Scientist: The target is an ABM domain-containing protein from Basidiomycota: MVYTIIVHLKAKDLDSAEKIAWKLVDAATVYRKDKEQLGWLVHRDPKDPLKFAIVERFVNEASQKYHLENPYWLTFDPYVIPLLDGPMDLTRWEELPVPEPNQDSFEAGQKAQ

The starting minibinder is: GEELSEEEKAELFAEVIEENPEEFIENYDEYKEEGGVYVVFAALRIFMSRIASDYELYDKFHQLYSKAAIELANQ

The predicted pose of the binder on its target:
Amino acid sequence: MVYTIIVHLKAKDLDSAEKIAWKLVDAATVYRKDKEQLGWLVHRDPKDPLKFAIVERFVNEASQKYHLENPYWLTFDPYVIPLLDGPMDLTRWEELPVPEPNQDSFEAGQKAQ
Amino acid sequence: GEELSEEEKAELFAEVIEENPEEFIENYDEYKEEGGVYVVFAALRIFMSRIASDYELYDKFHQLYSKAAIELANQ
């Protein structure tokens, strides 16, 4: 089952926020390549320029180990963490399975024509 | 000689954390003084990676890890 981590971050100030934004984009280009990584997506709050969110999707819970083993954390964590207004807020989720459109649904639509 | 690399020291410190996680938290400053900020920071990462499925323990150590990250950045 797809395992998801959602991380919320808040920058100390606007200068820090711009540094965080740049670093988050850089990190996404690295972490998205991790084994069994389904997406490492970075977001900024549309109303509060200090707030960010990361959505990290893994094939399963065990897959997170490949992300944690990536040495990029030496570049990321010591740069980002000091720029934050408080600790990262990390939550853990199992993605609910949403069925993909299937042949039966497609075939049913064709028959109705 | 016989000098351990920073990575080898971090592995040894990670084993120290694993033996008694609470003792490491209580004596963090002493371990930092002994191994240096980088070694302790890396050891925390190694330990947390090994126990990532223990959410409570991971989150508890993530606070210390964040403290170490700030201290490392200030060097």

All structures and outcomes here are computed predictions, not measurements.

What does Y38L+R45Q+A52M+S53T do to the binder?

Colleague: It is predicted to weaken binding. Leu38 only grazes target Leu74, where Tyr38 rested, and neutral Gln45 gives up arginine's salt bridge to target Asp77. Those losses may outweigh Gln45's hydrogen bond to target Trp73 and the new packing of Met52 and Thr53 around target Glu61 to Leu68. The starting design remains the parent.

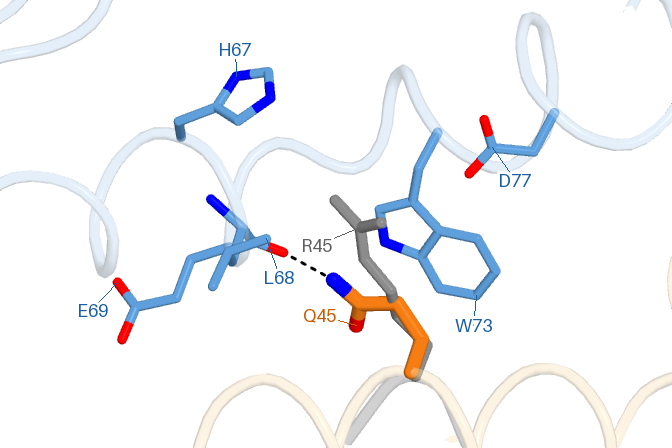
R45Q, old side chain gray and new orange, with target Leu68, Trp73 and Asp77 in blue. These views use one predicted model apiece and draw its polar contacts as dashes; the text follows the consensus of the predictions, so the two can differ.

Scientist: How about E6P+Y55D+H62Y+L72I?

Colleague: That is predicted to boost binding, and it becomes the parent. Where His62 lay against target Met88, the longer Tyr62 also reaches Pro87 and hydrogen-bonds to the Met88 backbone. The binder shifts, gaining backbone hydrogen bonds to target Arg92 but losing the salt bridges from its own Arg45 and Asp59. Asp55 drops tyrosine's contacts with target Glu61 and Arg92, Ile72 still meets target Pro78, and Pro6 has no lasting contact. Tyr62 plausibly helps, but no swap is isolated.

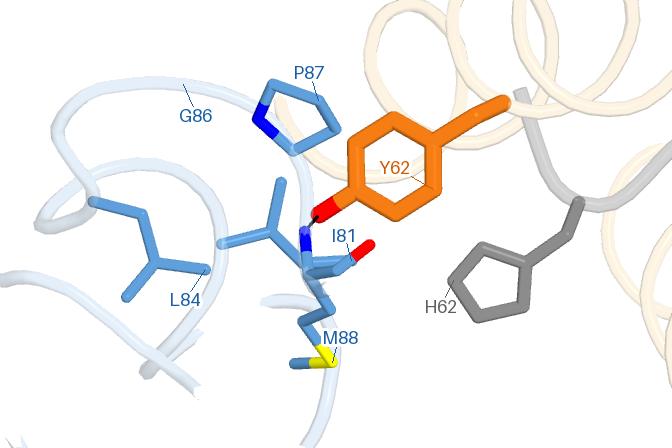
H62Y beside target Ile81, Pro87 and Met88.

Scientist: What comes of S49H+Y58I+A73V?

Colleague: The predicted effect is strongly negative, and the binder cannot be placed reliably. In the parent, small Ser49 and Ala73 sit against target Leu68 and Pro78, while Tyr58 hydrogen-bonds to the target's Met88 backbone. Larger residues may crowd the first two sites, and isoleucine's side chain cannot make that bond.

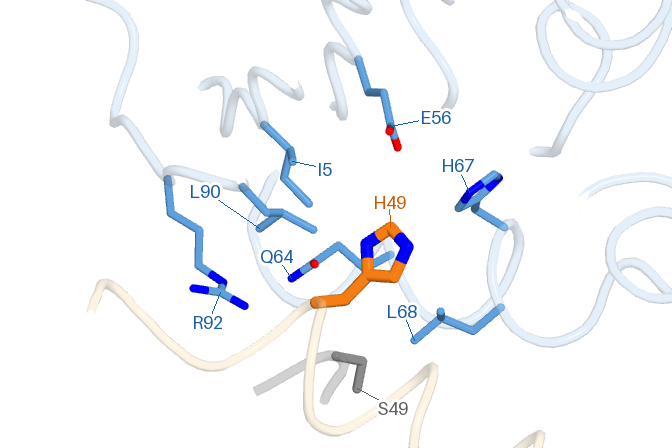
S49H among target Gln64, His67, Leu68 and Arg92.

Scientist: And F41V+R45V+Y62W?

Colleague: It scores far below the parent, with no dependable pose. Phe41 and Arg45, on the binder's third helix, had together covered target Leu68, Trp73, Leu74 and Pro78. Valines are probably too short for that nonpolar patch, and Trp62 lacks tyrosine's hydroxyl.

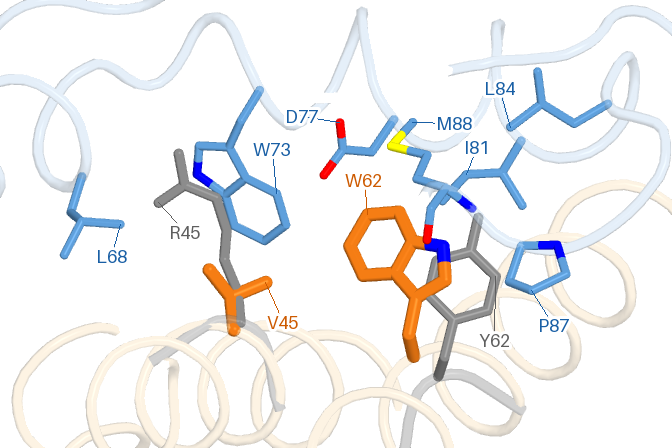
Y62W and R45V laid onto the parent's pose, near target Leu68, Trp73 and Met88.

Scientist: Where does Y58K+Y62V+Y65F+A69Y land?

Colleague: It is predicted to diminish binding sharply, and its placement is uncertain. The three outgoing tyrosines hydrogen-bonded to the target, Tyr58 and Tyr62 to its Met88 backbone and Tyr65 to its Asp77. Losing those bonds may hurt, as may forcing a ring into Ala69's spot against target Ile81.

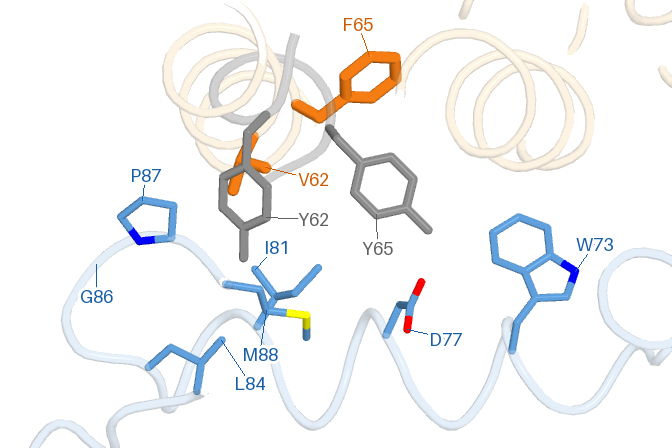
Y62V and Y65F laid onto the parent's pose, near target Asp77, Ile81 and Met88.

Scientist: What happens with Y38Q+F41V+R45H+Y58W?

Colleague: This round is predicted to be very harmful. With no trustworthy pose, the explanation rests on the parent, where the rings of Tyr38 and Phe41 both touch target Leu74. Polar glutamine and short valine would likely cover it poorly, though the other swaps could matter too.

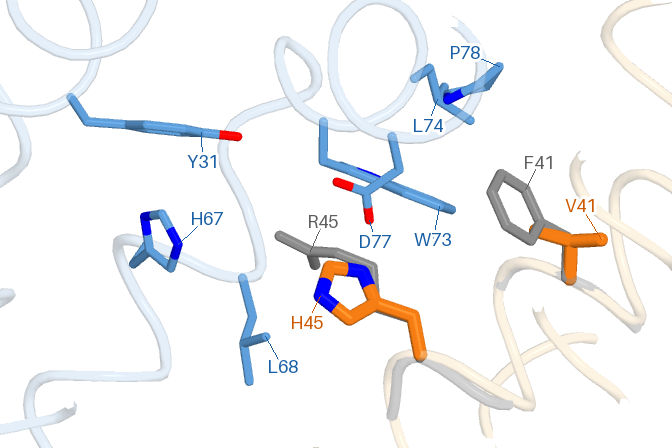
R45H and F41V laid onto the parent's pose, near target Trp73, Leu74 and Pro78.

Scientist: How does S49Q+R50Y+I51L+S53M fare?

Colleague: It is predicted to weaken binding greatly. Gln49 keeps serine's contacts and Tyr50 reaches target Leu68, but the binder's loop lets go. Ser53's hydrogen bonds to the target's Leu90 backbone vanish, as do backbone bonds from binder positions 48 and 51 to target Arg92. A small hydroxyl side chain seems to suit that strand better than methionine.

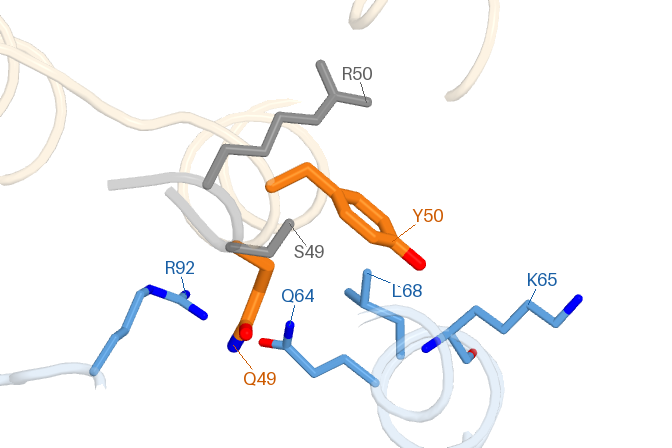
S49Q and R50Y beside target Gln64, Leu68 and Arg92.

Scientist: What about A52V+Y58F+Y62F+A73G?

Colleague: It scores about level with the parent, which stays. Neither phenylalanine can hydrogen-bond to target Met88, and Gly73 nearly loses target Pro78. However, the binder shifts, bringing Val52 to target Gln64 and Phe58 to target Leu68, and restoring Arg45's salt bridge. Gains and losses appear to cancel.

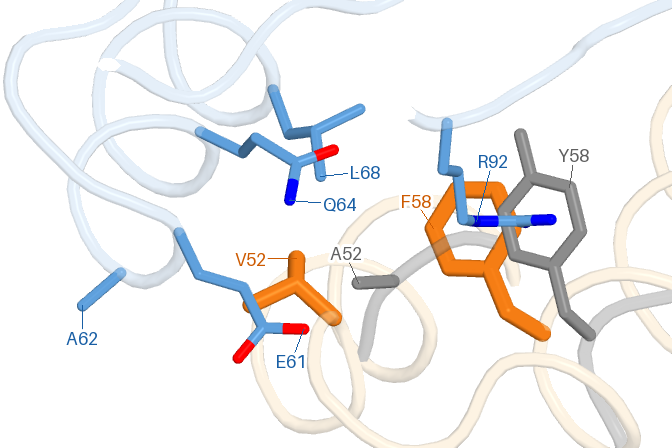
A52V and Y58F near target Gln64 and Leu68, with the parent laid onto the new pose.

Scientist: And the round with F41Y+S49M+Y62W?

Colleague: Its predicted effect is strongly negative. Tyr41 hydrogen-bonds to the target's Trp73 backbone but leaves Leu74, and Met49 trades target Leu68 for Gln64 and His67. Trp62 covers more nonpolar surface, yet forfeits the bond to target Met88. The added bulk may unsettle the fit.

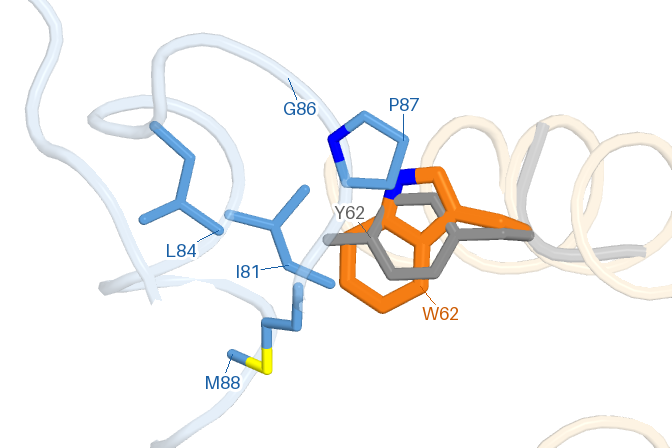
Y62W among target Ile81, Leu84, Pro87 and Met88.

Scientist: What does A42M+M48F+Y62F give?

Colleague: It scores far below the parent. Met42 and Phe48 retain the old contacts, while Phe62 loses the hydrogen bond to target Met88 and Phe41 slips off target Leu74. Since Y62F also appeared in a round predicted to be harmless, the contacts don't fully explain this drop.

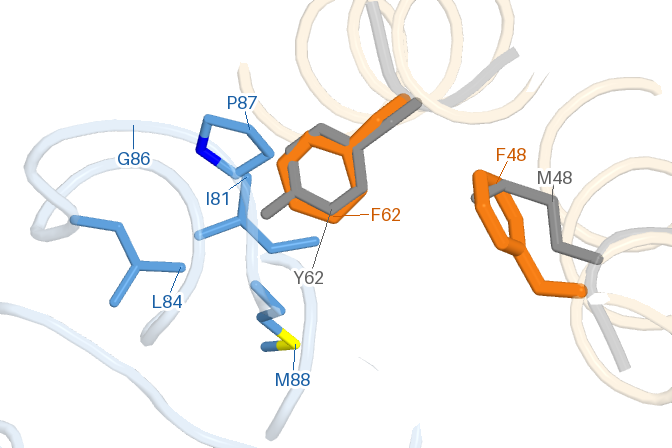
Y62F and M48F, shown with target Pro87 and Met88.

Scientist: How about F41L+R45L+S53V?

Colleague: These swaps are predicted to diminish binding severely, and no clear pose emerges. Leucine offers neither Phe41's flat ring against target Trp73 nor Arg45's hydrogen bond to the target's Leu68 backbone, and Val53 lacks serine's hydroxyl. Hydrophobicity alone seems insufficient.

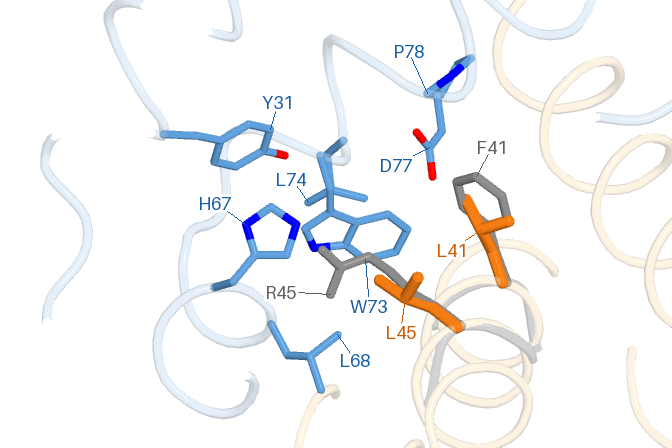
R45L and F41L laid onto the parent's pose, near target Leu68, Trp73 and Leu74.

Scientist: What follows from R50N+I51V+S53K+Y58H?

Colleague: It is predicted to be very harmful. Asn50, Val51 and His58 have no lasting partners, and Lys53 only brushes target Leu90, which Ser53 held through hydrogen bonds. The loosened grip along target Met88 to Arg92 is a likely cause.

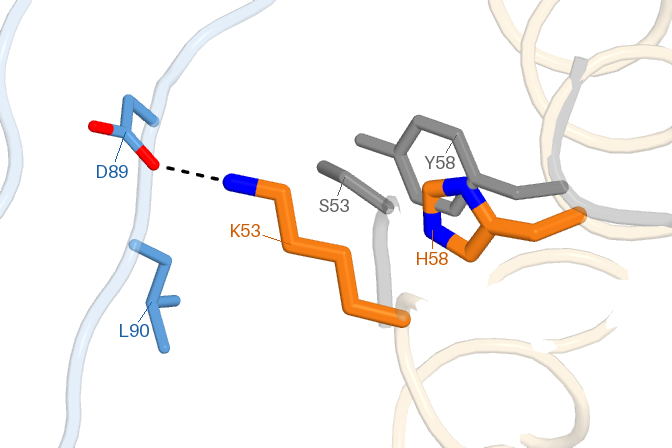
S53K and Y58H near target Asp89 and Leu90, with the parent laid onto the new pose.

Scientist: And I51V+Y65H+A73E?

Colleague: That is predicted to weaken binding greatly, leaving the pose unresolved. His65 may fall short of target Asp77, Tyr65's hydrogen-bond partner. Glu73 would also put a charge where alanine met the target's nonpolar Pro78.

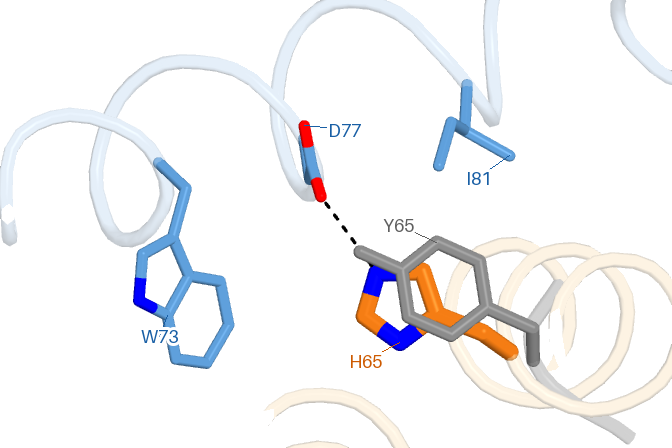
Y65H beside target Trp73, Asp77 and Ile81.

Scientist: Where does R45Y+Y62V+A73F come out?

Colleague: It scores far below the parent and has no reliable placement. Val62 probably cannot span target Pro87 and Met88 as tyrosine did, while rigid rings replacing Arg45 and Ala73 may fit poorly against target Trp73 and Pro78.

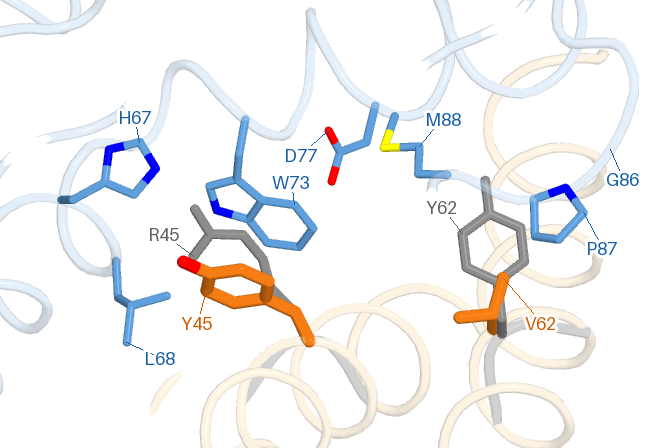
R45Y and Y62V laid onto the parent's pose, near target Trp73, Pro87 and Met88.

Scientist: What about R45H+S49R+R50E+A52G?

Colleague: The predicted effect is negative. Arg49 gains a salt bridge to target Glu56 and a hydrogen bond to Gln64, and Glu50's backbone bonds to target Arg92. But His45 loses the bond to the target's Leu68 backbone, and Gly52 gives up most of alanine's contact with target Leu90 and Arg92. The new polar links apparently don't compensate.

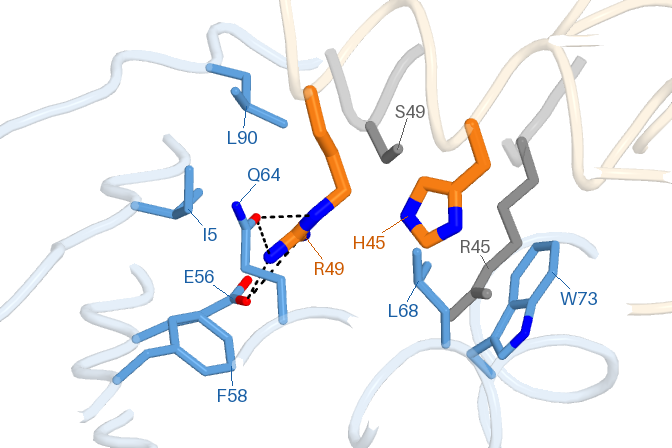
S49R and R45H among target Glu56, Gln64, Leu68 and Trp73.

Scientist: How does D55Y+S66Q+I72Y fare?

Colleague: It is predicted to strengthen binding and becomes the parent. Restored Tyr55 lies against target Glu61 and Arg92, hydrogen-bonding to the glutamate, which aspartate would tend to repel. Ser66 hardly reached target Ile81, whereas the longer Gln66 contacts it, Pro87 and Met88, and bonds to the Met88 backbone. Tyr72 adds target Leu74 to Pro78. The binder shifts, exchanging its backbone bonds to target Arg92 for both original salt bridges. Any of the three swaps may contribute.

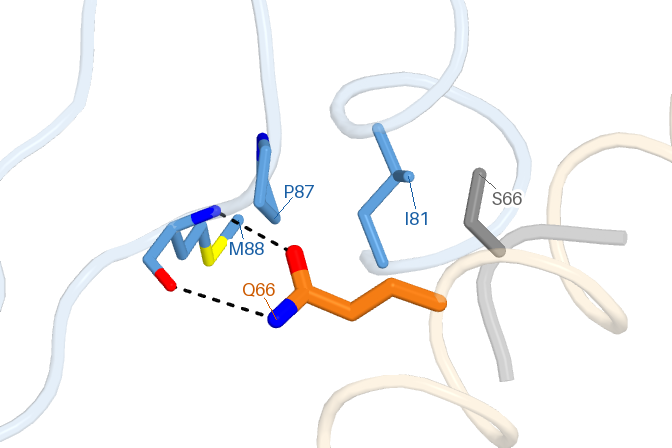
S66Q beside target Ile81, Pro87 and Met88.

Scientist: Which design is best overall?

Colleague: That one, which scores far above the start and carries E6P+H62Y+S66Q+L72Y: GEELSPEEKAELFAEVIEENPEEFIENYDEYKEEGGVYVVFAALRIFMSRIASDYELYDKFYQLYQKAAIEYANQ

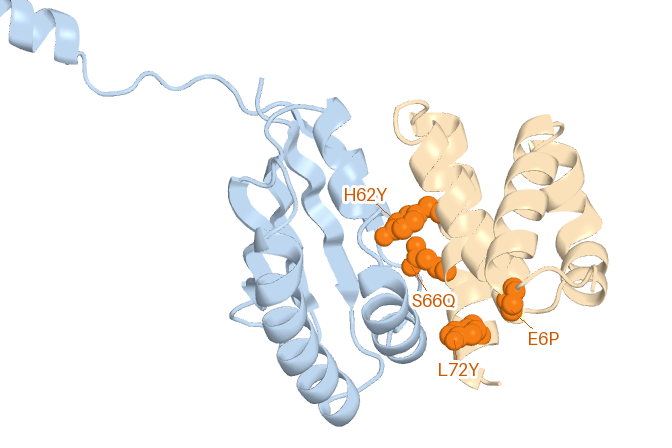
The final complex, target pale blue and binder pale orange, with side chains that differ from the start as orange spheres.

Scientist: So what does this target want from a binder?

Colleague: The predictions favor aromatic rings at binder positions 38, 41 and 72 over the target's Trp73, Leu74 and Pro78 patch, with Arg45 linking the target's Leu68 backbone and Asp77. Along the binder's fourth helix, they favor side chains that combine packing with a polar tip: Tyr55 at target Glu61, Tyr65 at target Asp77, and Tyr62 and Gln66 at target Met88. Binder Asp59 pairs with target Arg92, and nonpolar Ala69 and Ile70 cover target Ile81.

They disfavor replacing the binder's Phe41, Arg45 or Tyr65, or enlarging its Ser49, Ser53, Ala69 or Ala73. Every round that does so scores below its parent, even when new contacts appear, although the swaps come in groups and none can be blamed alone.